# Design review: a minibinder for a DUF7344 domain

The target is a DUF7344 domain-containing protein from Halobacteriales.

Target sequence: MAEGGRGNESPREESLSTDEILEILSNYQRRGVIKHLRDAPGQVHSIDEIINYIKELEQKRYGESPGEDHLLSVLVHVHGPKLEDGGLVDYDIPNREIHYYPNAKVERLLTKIEATVEEFEEE

Starting binder: MSRYLLNALVIAVIVLEESGSEEISEEFIKRLEEVRRRVEGRKELADFIDELLEIAREVVRRGERTFEDFLREARRRLRR

Backbone model:
């Protein structure tokens, strides 16, 4: 029965407007979160792993990183709502987990953005 | 490279892909103008889009139309 086909995919796939996509992809930390979720195995991910990944992004970009409490706050209060509004994640705060629902358009755009930025920076 | 211009470029990629065209055209400019109006209260985003509009208009004015033409004009505006 198709009812057992729980959506591992975003419920808003192909329905996201340009404005919604801009909200999701316009921030480099949010792009980093999605990149980590895309590249890591499985649908369920540790918030602690994502915080560590963001710390690495901050270190690479700025030579330093905000503390973990600050990054958790930003992840929960800034990035989470935007990613949840786009249907890409559900936060399970009590268990410190994020459930990822891939969106084919968002992942395709992220790949294109990464390639374009790399090409632009090399010349 | 300017962090400002890089952020603007991300927006350009998104708008171009959403339009379904690979060309820098009057339609692309119209789409940027629509986005510009939606972000009017978001000054940083609005400034990014204003930069993109200048680049796209120059590309179209020259009779050019490719994303590579767009990137070349963007690089010419980069300051070091």
């Amino acid at each position: 029965m198709a009812e057992g086909g729980r959506g591992n995919e975003s419920p808003r796939e192909e329905s996201l407007s340009t404005d919604e996509i801009l909200e999701i992809l316009s921030n480099y930390q949010r792009r980093g979160v999605i990149k980590h979720l895309r590249d890591a195995p499985g649908q369920v991910h540790s918030i602690d792993e994502i915080i560590n990944y963001i710390k690495e992004l901050e270190q690479k970009r700025y030579g330093e990183s905000p503390g973990e409490d600050h990054l958790l706050s930003v992840l929960v209060h800034v990035h989470g709502p935007k990613l949840e509004d786009g249907g890409l994640v559900d936060y399970d705060i009590p268990n410190r987990e994020i459930h990822y629902y891939p969106n084919a358009k968002v992942e395709r755009l992220l790949t294109k953005i990464e390639a374009t930025v790399e090409e632009f920076e090399e010349e | 490279m300017s962090r400002y211009l890089l952020n603007a470029l991300v927006i350009a990629v998104i708008v171009l892909e959403e339009s379904g065209s690979e060309e820098i055209s009057e339609e692309f400019i119209k789409r940027l103008e629509e986005v510009r109006r939606r972000v009017e209260g978001r000054k940083e985003l609005a400034d990014f889009i204003d930069e993109l509009l200048e680049i796209a208009r120059e590309v179209v004015r020259r009779g050019e139309r490719t994303f590579e033409d767009f990137l070349r004009e963007a690089r010419r505006r980069l300051r070091r």

All structures and binding changes described here are computed predictions, not laboratory measurements.

## 1. R3->E + V10->W + I14->T

The predicted binding outlook for R3->E + V10->W + I14->T is negative. The candidate cannot be placed reliably, and the starting design remains the parent. In the parent's first helix, R3 grazes target R61 and Y62, V10 meets target I113, and I14 lies against target I21, L22, L25 and I113. Tryptophan may crowd this hydrophobic patch and threonine cover it poorly, but no substitution can be blamed individually.

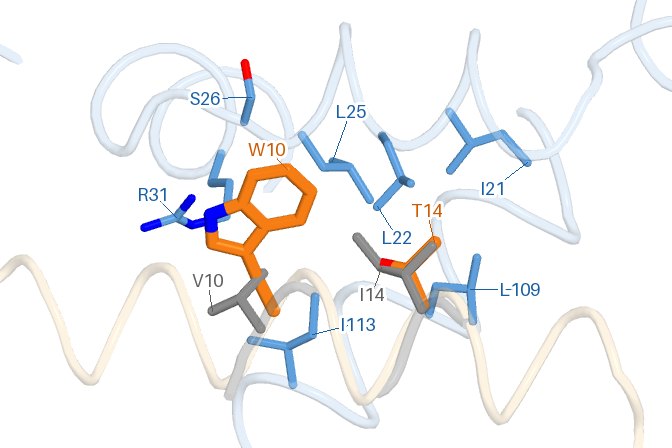
Binder I14->T and V10->W near target I21, L22, L25 and I113, with old side chains gray, new ones orange and target residues blue. Dashes in these pictures mark polar contacts in a single prediction; the text goes by what most predictions agree on, which may be fewer bonds.

## 2. R75->L

Benchmarked against the parent, R75->L ranks lower for predicted binding and is dropped. In the binder's fourth helix, R75 rests against target F120 and E123. Leucine may suit this partly acidic edge less well, but its placement is too uncertain to tell.

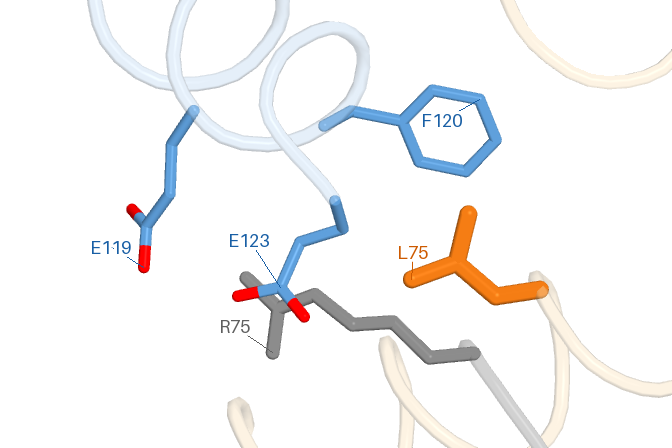
Binder R75->L beside target E119, F120 and E123.

## 3. I11->V

With I11->V, predicted affinity improves, and the candidate becomes the parent. Both side chains touch target L22 from the binder's first helix. Valine is similarly branched but one carbon smaller and may fit more easily, although the unchanged contact does not explain the gain.

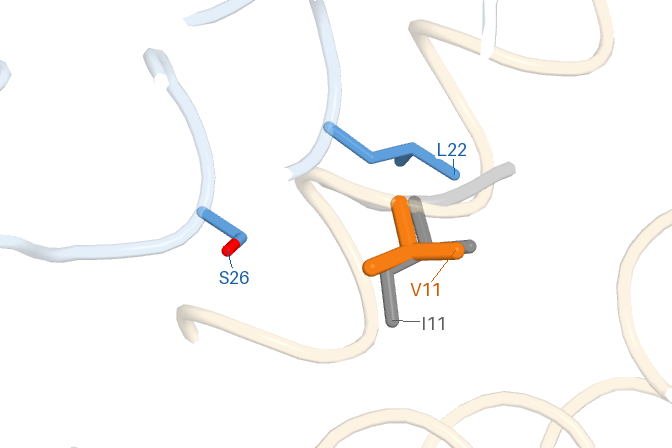
Binder I11->V beside target L22 and S26.

## 4. L9->M + V13->A + L71->I

L9->M + V13->A + L71->I is a predicted regression and is not kept. Binder position 9 shifts from target F120 to T116 and V117, while position 71 stays on F120. Where binder V13 covers target K112, I113 and T116, alanine reaches only K112. Reduced hydrophobic coverage is a plausible cause, but the substitutions are not separated and other contacts shift too.

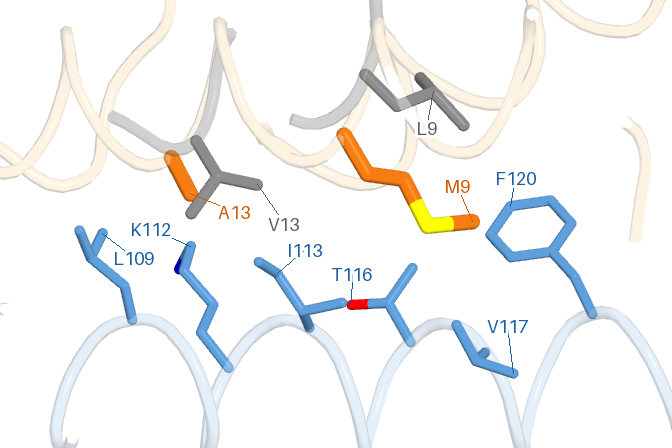
Binder V13->A and L9->M near target K112, I113, T116, V117 and F120, with the old binder overlaid on the new pose.

## 5. V13->Q

The modelled outlook for V13->Q is strongly negative, so the parent stands. No dependable binding geometry emerges. Binder V13 sits against target I113, flanked by K112 and T116, a site that probably suits a compact hydrophobic group better than a longer, polar amide.

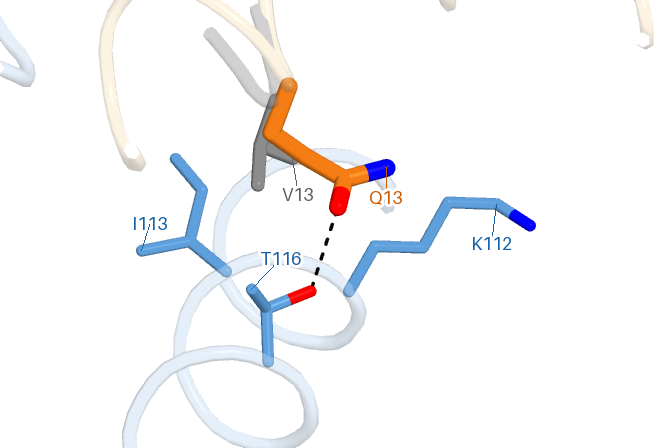
Binder V13->Q beside target K112, I113 and T116.

## 6. R42->N

R42->N ranks about level with the parent for predicted binding and is not adopted. This binder loop residue trades a salt bridge with target E23 for a hydrogen bond to the same residue, while binder A74 and L78 gain contact with target F120. A neutral polar partner appears sufficient for E23.

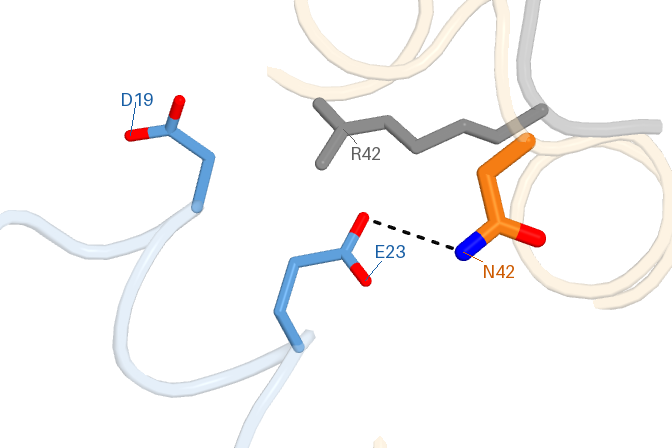
Binder R42->N beside target D19 and E23.

## 7. L71->P

With L71->P, predicted affinity worsens sharply, and the candidate is set aside. Binder L71 leans on target F120, whereas the proline variant finds no trustworthy placement. Proline lacks a backbone NH and may distort the fourth helix as well as removing leucine's hydrophobic reach.

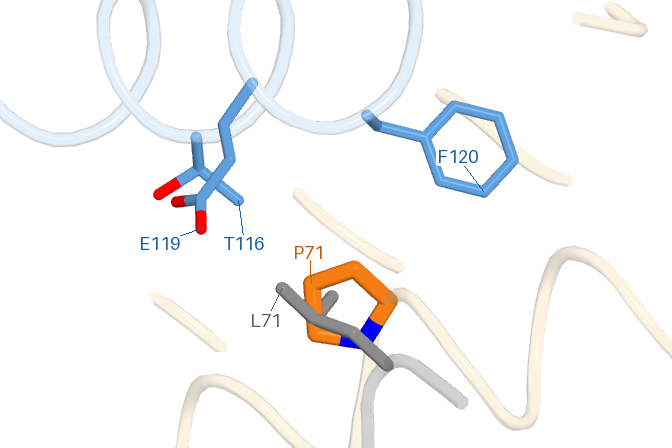
Binder L71->P near target T116, E119 and F120.

## 8. R3->T

R3->T brings essentially no predicted change, and the parent is retained. Binder R3 forms a salt bridge with target E58 and both touches and hydrogen-bonds to target Y62. Threonine keeps only the hydrogen bond, suggesting that the salt bridge is dispensable.

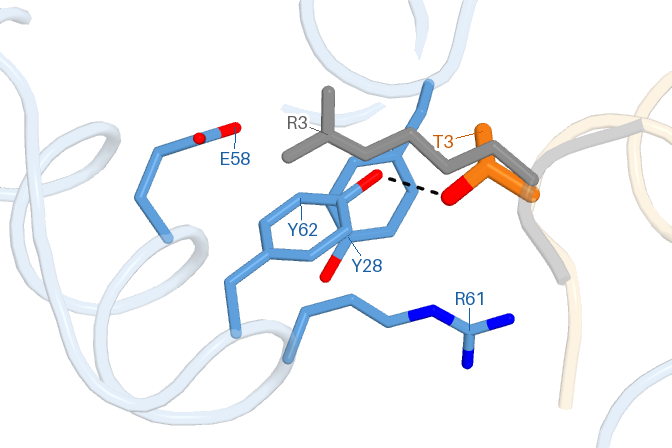
Binder R3->T near target Y28, E58, R61 and Y62.

## 9. F67->M

The computed outlook for F67->M is strongly positive, making this the new parent. In the binder's fourth helix, phenylalanine contacts target T116, while methionine contacts target F120. Binder M1 gains a backbone hydrogen bond to target E121, and binder V35 reaches target T18. Meanwhile binder L5 and R75 leave F120, and R75 also leaves target E123. The flexible methionine may let the whole binder settle more favorably.

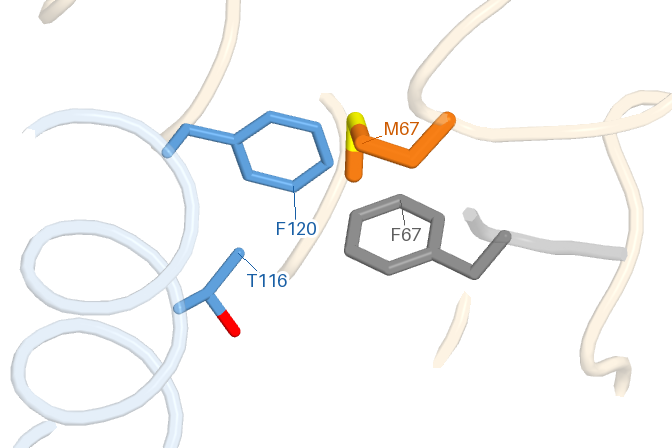
Binder F67->M beside target T116 and F120.

## 10. V10->L

Against the parent, V10->L ranks far lower for predicted binding and is discarded. Binder V10 nestles against target R31 and I113, but with leucine the complex is poorly defined. Since both residues are hydrophobic, the likely problem is size or shape.

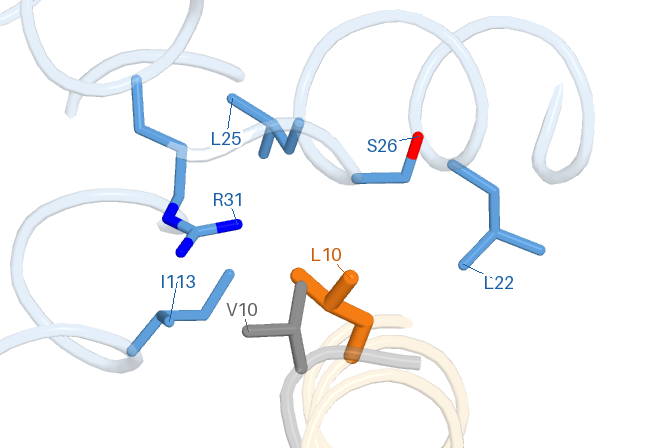
Binder V10->L near target L22, L25, S26, R31 and I113.

## 11. R3->E

With R3->E alone, predicted affinity falls steeply, so the parent keeps R3. Glutamate exchanges the salt bridge with target E58 for one with target R61 and hydrogen-bonds to target Y62. Threonine gives up the E58 bridge without penalty in candidate 8, so negative charge near E58 is a likelier cause than the lost bridge.

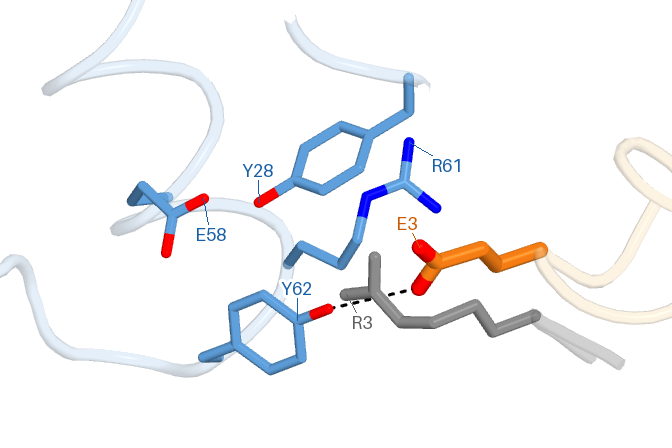
Binder R3->E near target Y28, E58, R61 and Y62.

## 12. V10->Y

V10->Y is a large predicted regression and goes no further. Binder V10's seat against target R31 and I113 gives way to an unresolved binding arrangement. Together with the leucine result and the tryptophan in candidate 1, this suggests little room for anything larger than valine.

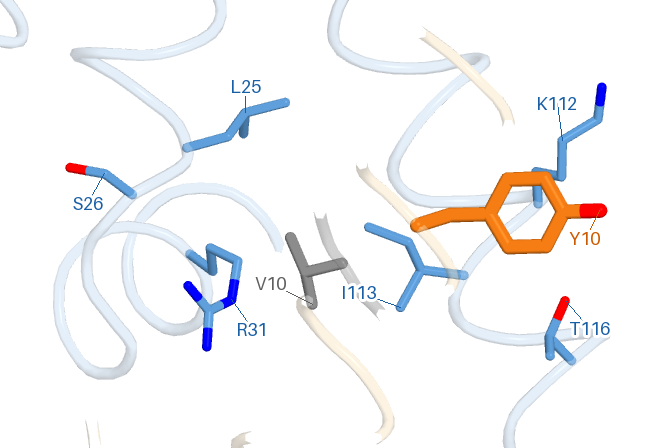
Binder V10->Y near target L25, S26, R31 and I113.

## 13. L9->F + E18->D + L71->Y

The predicted outlook for L9->F + E18->D + L71->Y is strongly negative, and the parent is unchanged. At binder position 18, the shorter aspartate keeps the hydrogen bond to target T18 but loses target I21 and the salt bridge with K105. Binder F9 retains target T116 and F120 but loses V117, while binder Y71 stays on F120. The binder M1 hydrogen bond to target E121 also disappears. Shorter reach and aromatic bulk could both contribute.

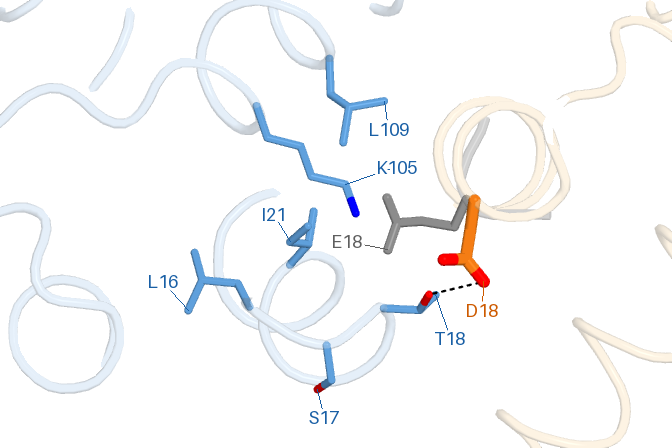
Binder E18->D near target T18, I21 and K105.

## 14. M1->Y

M1->Y ranks far below the parent for predicted binding and is not carried forward. At the binder's N-terminus, M1 touches target F120 and E121 and makes a backbone hydrogen bond to E121. Tyrosine holds no lasting contact. Binder M67 also loses target F120 as binder L5 and R75 return to it, suggesting that the arrangement seen in candidate 9 is partly undone.

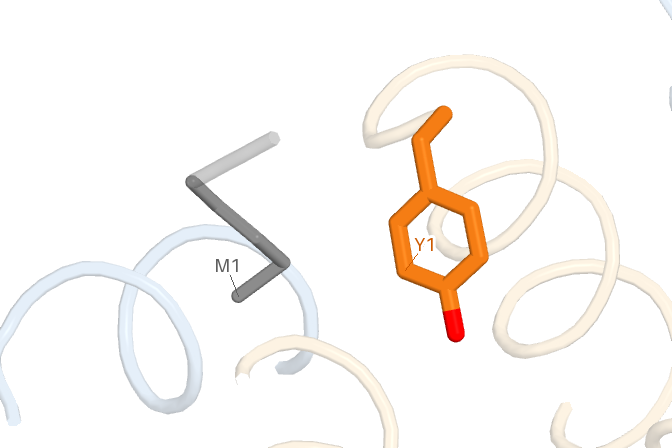
Binder M1->Y, with the old binder overlaid on the new pose and no target residue near enough to draw.

## 15. V10->A + L45->I + R75->A

With V10->A + L45->I + R75->A, predicted affinity improves greatly, and all three pass into the new parent. Binder A10 still meets target R31 and I113. In the binder's third helix, L45 only skims target E23, whereas isoleucine rests against L22 and E23. Binder position 75 has no persistent target contact before or after.

Binder R3 gains contact with target Y28 and a backbone hydrogen bond to Y62, and binder L6 gains a backbone hydrogen bond to target R31. Alanine at position 10 may let the first helix sit closer, but no substitution can take the credit alone.

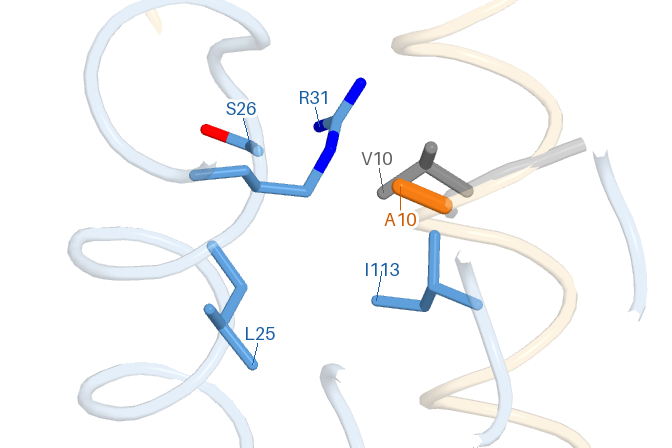
Binder V10->A near target L25, S26, R31 and I113.

## 16. R38->N

R38->N leaves predicted binding about the same, and the parent stays. In the binder's second helix, asparagine still touches target D19 but loses arginine's salt bridge to it. That charge pair appears to add little.

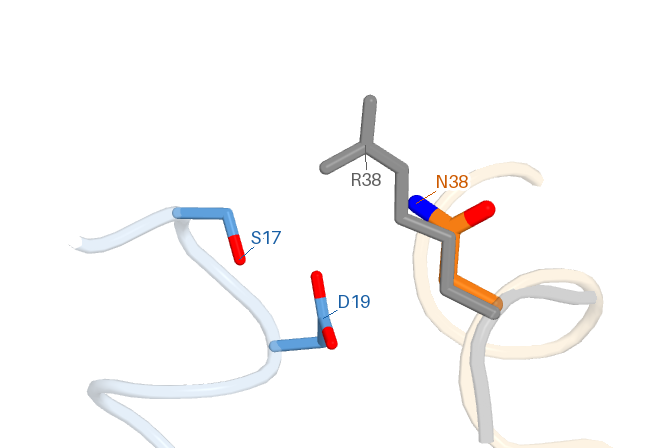
Binder R38->N beside target S17 and D19.

## What this target wants

The best design is candidate 15, carrying V10->A + I11->V + L45->I + F67->M + R75->A. It ranks far above the start for predicted binding, with a confidently modelled interface.

Final binder: MSRYLLNALAVAVIVLEESGSEEISEEFIKRLEEVRRRVEGRKEIADFIDELLEIAREVVRRGERTMEDFLREAARRLRR

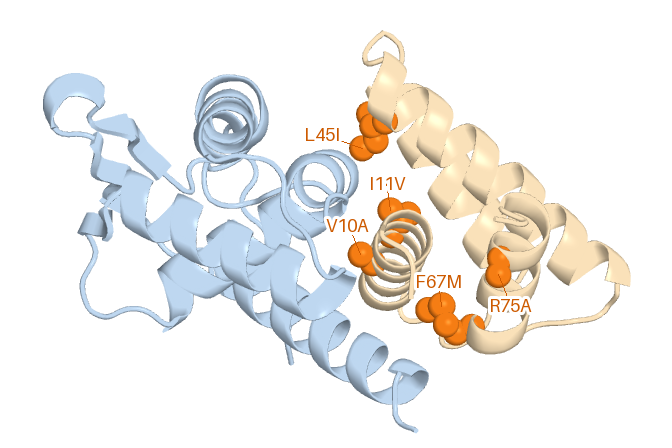
The final complex, with the target pale blue, the binder pale orange and side chains that differ from the start as orange spheres.

The predictions favor a compact hydrophobic face on the binder's first helix. Binder A10, V11, V13 and I14 cover the patch formed by target I21, L22, L25 and I113, with V35 and I45 also meeting L22. Position 10 favors a small residue, alanine or valine, and positions 11 and 13 favor valine. Around target V117 and F120, the preference is for nonaromatic hydrophobic residues at binder L9, M67 and L71, along with M1 beside target E121.

Polar contacts border this core. Binder E18 reaches target T18 and K105, and binder N7, never varied, hydrogen-bonds to target S26, Y28 and R31. Individually, the binder's arginines at 3, 38 and 42 can give way to neutral polar residues with little predicted cost.

The predictions disfavor bulk at binder position 10, glutamine at 13, negative charge at 3, tyrosine at 1 and proline at 71. Leucine at 75 is also disfavored, at least while R75 still contacts the target.